The target was a RiboL-PSP-HEPN domain-containing protein from Bacillales, and the sequence used may cover just one domain of it. The site was a largely helical surface, bordered by loops, that mixed hydrophobic and charged side chains.

Target sequence: METIIDIQFKENKELLDFLEGQNEVSFRNDMDNKLKKILLLSGASYFEKEITDIVVKYIQEHSAGNDFIVSFVKNKAIQRQYHTYFDWKGKNANQFWGLFGSDFKTETEKQIKEKELESNVKSFLELGELRNNLVHQNAGTYVIDKTTEEIYGLYRNALPFLSYLRERLS

The binder was a 66-residue minibinder that laid two helices across this site.

Starting design: MKKSKKIRNAMKALERFIEIVAELIKRLSKDDDDNDREIEILKWLYKQIAKYYEVIEPLEKKIKKK

All structures and effects on binding described here came from computer prediction, and none was measured. Each trial made one swap in the working design, meaning the best binder up to that point.

## Trial 1: L59->A

The predicted verdict on L59->A was an impaired binder. In the binder's second helix, L59 had only grazed target F18 and E24, and alanine kept no steady contact. Binder Y52 also lost its hydrogen bond to the backbone of target D30. Even this marginal leucine may have helped seat the helix.

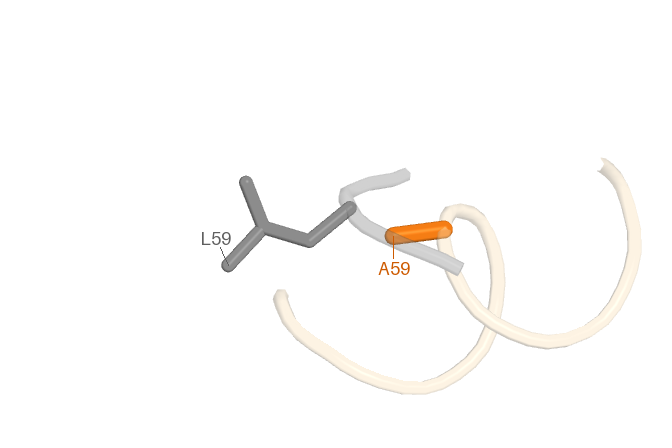
L59->A, with the old binder laid onto the new pose, the old side chain gray and the new one orange; target residues, blue in close-ups, are too distant to be drawn here. Throughout, dashed lines are the polar contacts of just the one model drawn; a bond that most other predictions lack is treated as absent in the text.

## Trial 2: Y52->V

With Y52->V, affinity was expected to decrease. From the second helix, the tyrosine had rested against target M31 and K34 and hydrogen-bonded to D30, including its backbone. The variant could not be placed reliably, plausibly because valine has neither the ring's reach nor its hydroxyl.

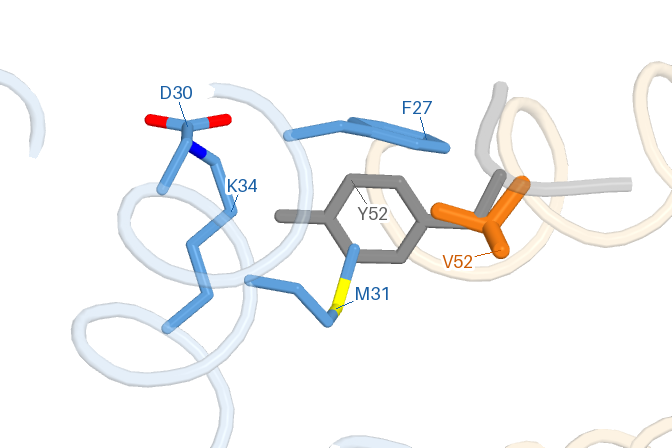
Y52->V with target F27, D30, M31 and K34.

## Trial 3: R27->L

No real effect on affinity was expected from R27->L. This first-helix arginine had hydrogen-bonded to target S45 and lain against K49, whereas leucine merely brushed S45. Those contacts apparently contributed little, and the working design kept its arginine.

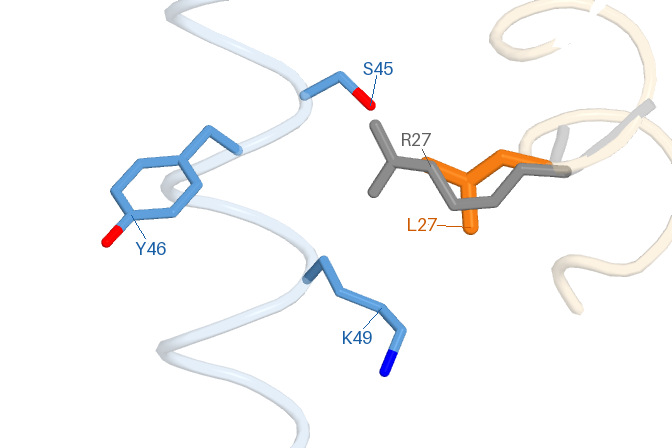
R27->L with target S45, Y46 and K49.

## Trial 4: L42->H

The L42->H variant was predicted to bind far less avidly than the working design. L42, in the second helix, had leaned on target L41, and with histidine the binding arrangement became uncertain. A polar ring probably suited this hydrophobic contact poorly.

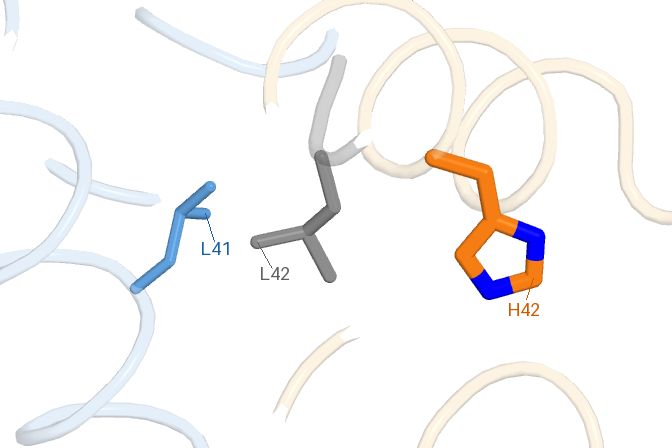
L42->H, laid onto the earlier design's pose, with target L41.

## Trial 5: L24->N

When L24->N was introduced, the modelled complex was about as tight as before. The first-helix leucine had sat against target S42, which asparagine hardly reached. Binder I20 lost contact with target I4, and binder Y52 lost its bond to the target D30 backbone, so that bond alone seemed unlikely to explain the first trial. The swap was not kept.

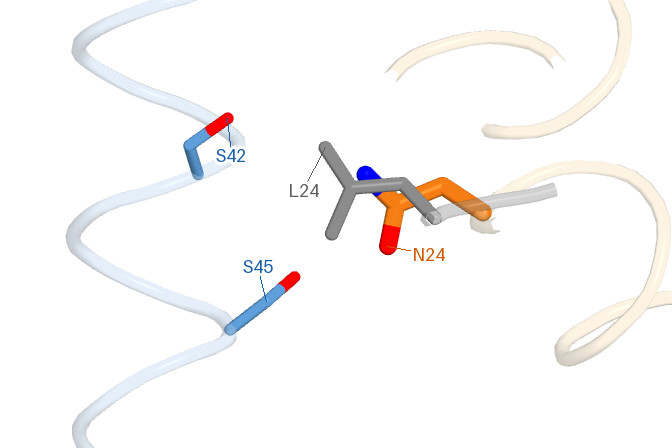
L24->N with target S42 and S45.

## Trial 6: I41->P

For I41->P, the predicted verdict was a severely impaired binder. The isoleucine had nestled among target L134, V135 and A139, and the variant had no dependable placement. Proline lacks the backbone hydrogen that a helix needs, so it may have distorted the second helix as well as shrinking the hydrophobic contact.

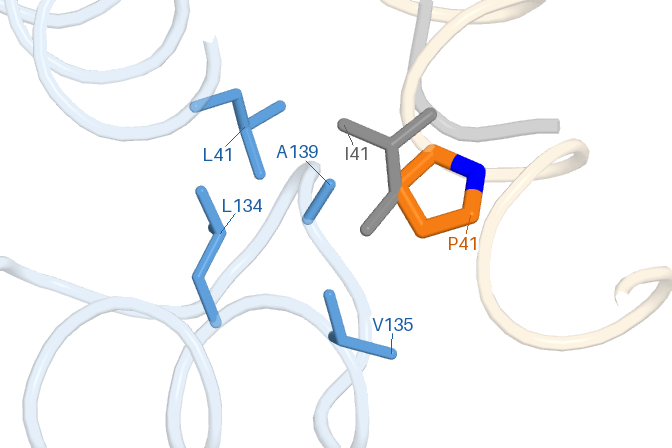
I41->P with target L41, L134, V135 and A139.

## Trial 7: L42->V

In the event of L42->V, computed affinity fell, though less than with histidine. Leucine's contact with target L41 again gave way to an uncertain arrangement. Valine is hydrophobic but shorter and less comfortable in a helix, so the two swaps suggested that shape mattered here along with a nonpolar surface.

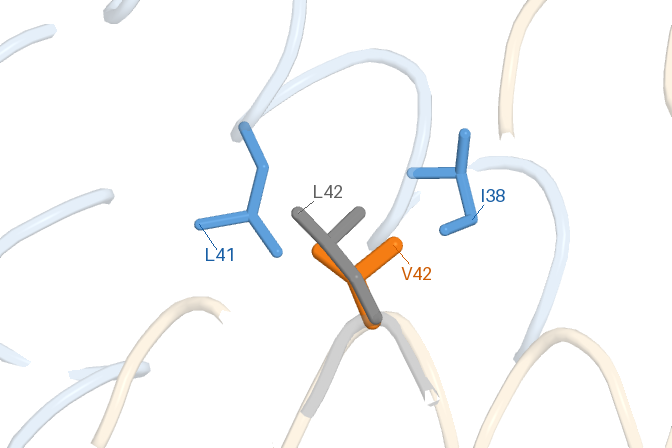
L42->V with target I38 and L41.

## Trial 8: L14->G

The predicted effect of L14->G on affinity was detrimental. Binder L14 had met target L15, and without it the complex could not be modelled with confidence. Glycine probably left a gap while also loosening the first helix.

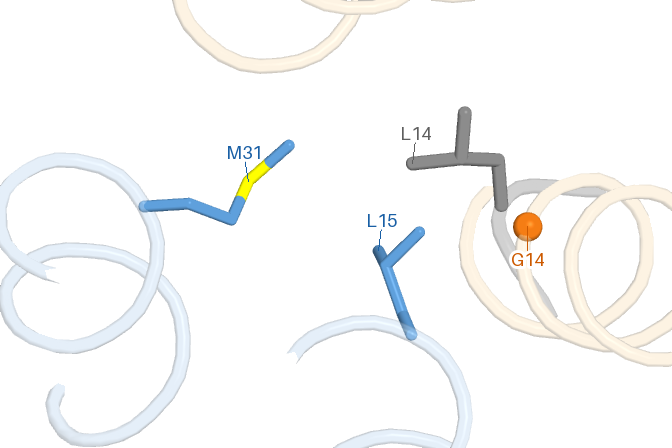
L14->G with target L15 and M31.

## Trial 9: R16->M

The R16->M variant was expected to bind much more weakly than the working design. From the first helix, R16 had lain along target I7 and E11 and formed a salt bridge with E11. The variant's position was unresolved. Methionine is long and flexible but uncharged, which pointed to the charge pair as the likely loss.

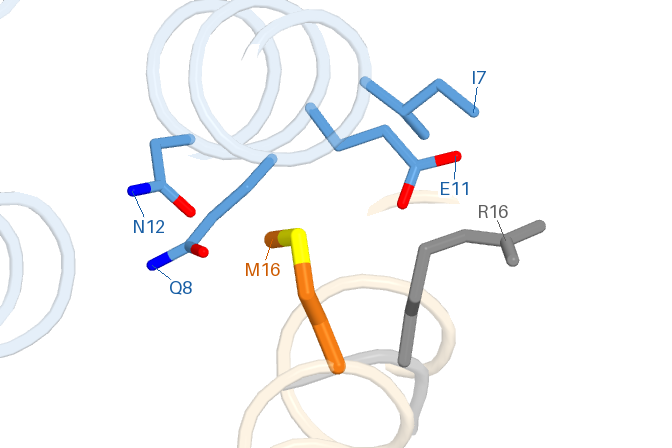
R16->M with target I7, Q8, E11 and N12.

## Trial 10: E38->R

Introducing E38->R made the predicted complex far weaker. The second-helix glutamate had touched target L41 and V135 and formed a salt bridge with R131, despite lying near the like-charged target E48. No trustworthy arrangement emerged for arginine, which would have exchanged attraction to R131 for repulsion.

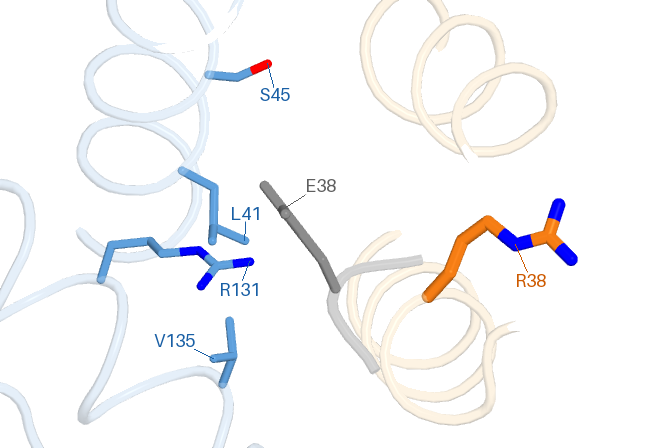
E38->R, laid onto the earlier design's pose, with target L41, S45, R131 and V135.

## Trial 11: I56->E

The computed verdict on I56->E was a poorer binder. I56, in the second helix, had covered target F18 and L19, while the variant's placement was doubtful. Burying a carboxylate against these hydrophobic side chains would probably have cost it its water with nothing in return.

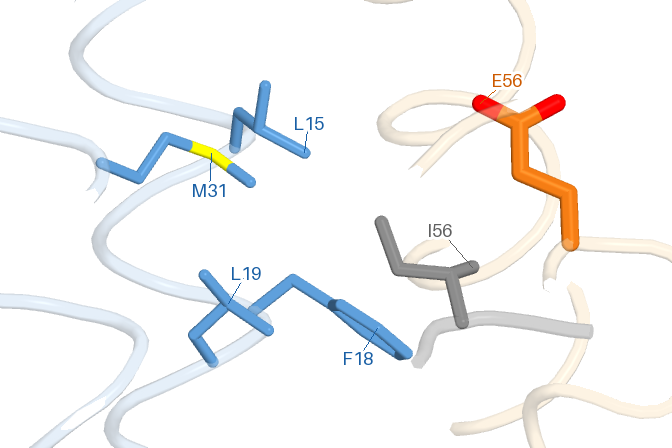
I56->E, laid onto the earlier design's pose, with target L15, F18, L19 and M31.

## Trial 12: E38->K

With E38->K, affinity was expected to drop sharply. Lysine, like arginine, could not pair with target R131 as glutamate had, and the binder again found no convincing position. Any attraction to nearby target E48 apparently failed to compensate.

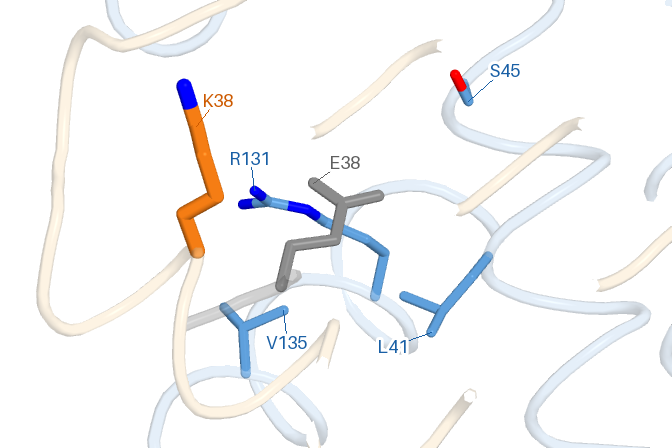
E38->K, laid onto the earlier design's pose, with target L41, S45, R131 and V135.

## Trial 13: E38->N

The predicted effect of E38->N was strongly detrimental, and the arrangement was once more uncertain. Because asparagine is neutral, repulsion could not account for every result at this position. All three replacements removed the salt bridge to target R131, making its loss the likeliest shared cause.

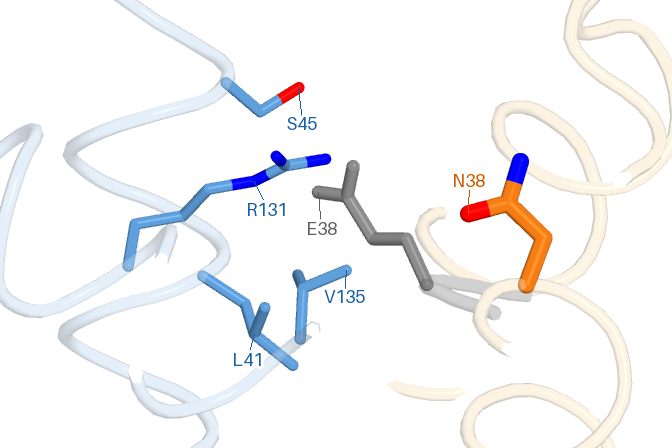
E38->N with target L41, S45, R131 and V135.

## Trial 14: R37->V

The R37->V variant was predicted to bind about as well as the working design. In the second helix, R37 had hydrogen-bonded to the backbone of target V135 and Q137 and rested on H136. Valine simply touched V135. Either the hydrogen bonds added little or the nonpolar contact made up for them, and the swap was not adopted.

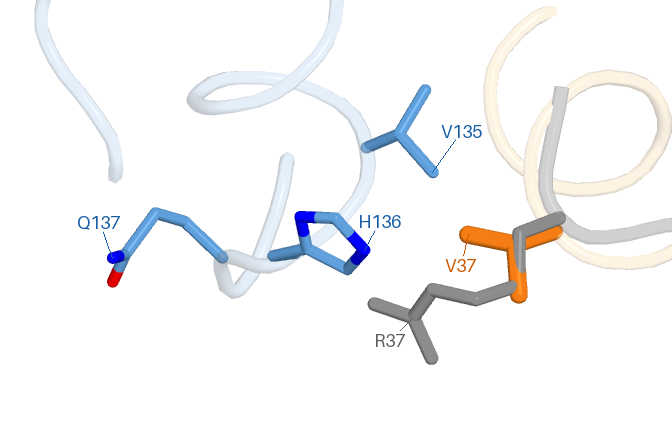
R37->V with target V135, H136 and Q137.

## Trial 15: I41->L

When I41->L was introduced, the modelled complex was tighter. Isoleucine had contacted target L134, V135 and A139, whereas leucine kept L134 and A139 and reached the target's own L41 in place of V135. Binder R37 lost its bond to the target Q137 backbone. Leucine branches farther from the backbone and, unlike proline, favors helices, so it may have fitted this hollow better. The swap entered the working design.

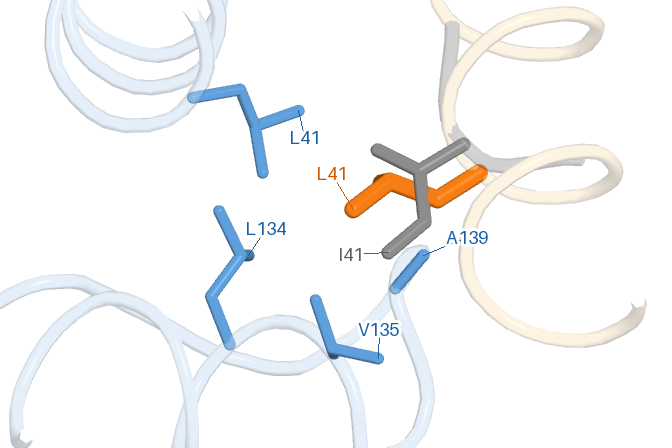
Binder I41->L with target L41, L134, V135 and A139.

## Trial 16: K3->L

For K3->L, the predicted verdict was an improved binder. In the loop at the binder's N-terminus, lysine had just skimmed target Q22, and leucine skimmed both Q22 and F18. A nonpolar neighbor may have suited F18, but such faint contacts did not really explain the gain. The swap was carried forward alongside I41->L.

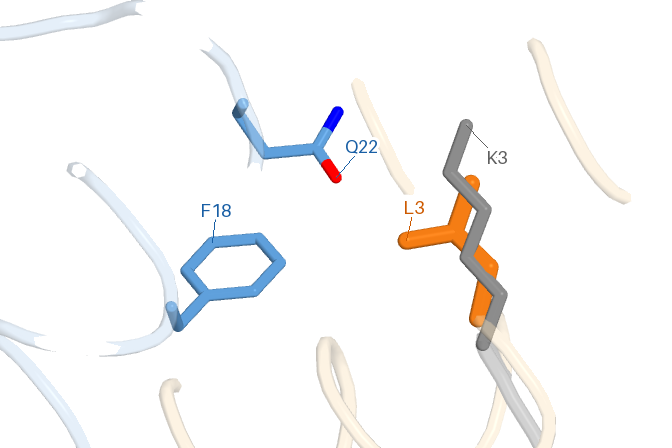
K3->L with target F18 and Q22.

## Trial 17: V55->R

With V55->R, affinity was expected to increase. The second-helix valine had touched target F27, and arginine preserved that contact while adding a salt bridge to D30. Its long stem and charged tip seemed well matched to an aromatic ring beside an acid.

Elsewhere, binder D32 gained a hydrogen bond to target Q79, and binder L59 settled against F18 and E24. Binder A13, L14 and R16 lost contact with target E11, M31 and I7, respectively, so the new bridge may not have been the whole explanation. The swap was kept.

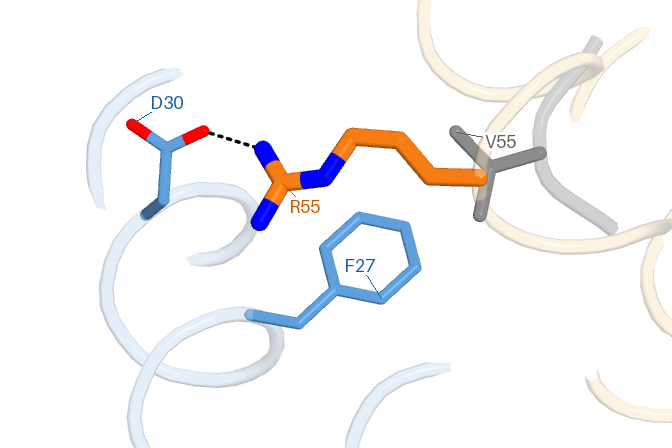
V55->R with target F27 and D30.

## The resulting design

The best design overall carried K3->L/I41->L/V55->R. It was predicted to bind far better than the starting design, with a confidently modelled interface.

Final design: MKLSKKIRNAMKALERFIEIVAELIKRLSKDDDDNDREIELLKWLYKQIAKYYERIEPLEKKIKKK

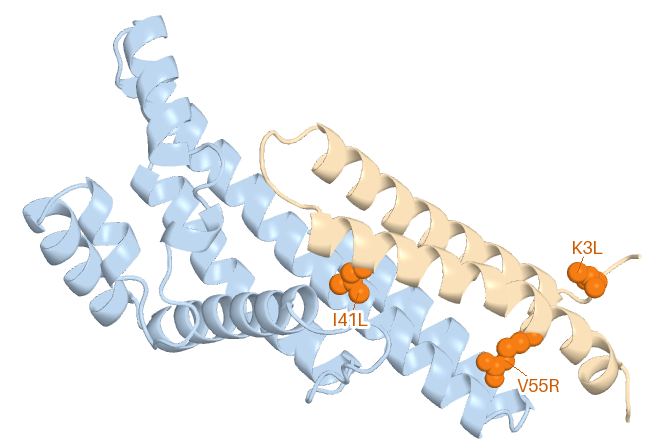
The whole final complex, with the target pale blue, the binder pale orange and the side chains that differ from the start as orange spheres.

## What this target wanted

The predictions favored a hydrophobic interface anchored by matched charges. The binder's E38 facing target R131 and R16 facing target E11 appeared especially important, and an arginine at binder position 55 helpfully reached target D30.

Among the binder's nonpolar positions, the predictions preferred leucine at 41 and 42, around target L41, and at 14, against target L15. They also favored tyrosine at 52, beside target D30, M31 and K34, and substantial hydrophobic side chains at 56 and 59, near target F18 and F27. Leucine at 3 helped for less clear reasons. Binder positions 24, 27 and 37 each tolerated the one replacement tried, while other contacts, including F17, W44 and L45, went untested.

The predictions argued against neutralizing or reversing the anchoring charges, shrinking the side chains at binder positions 14, 42, 52 and 59, burying polar groups against the hydrophobic patches, and placing proline or glycine in the contacting helices.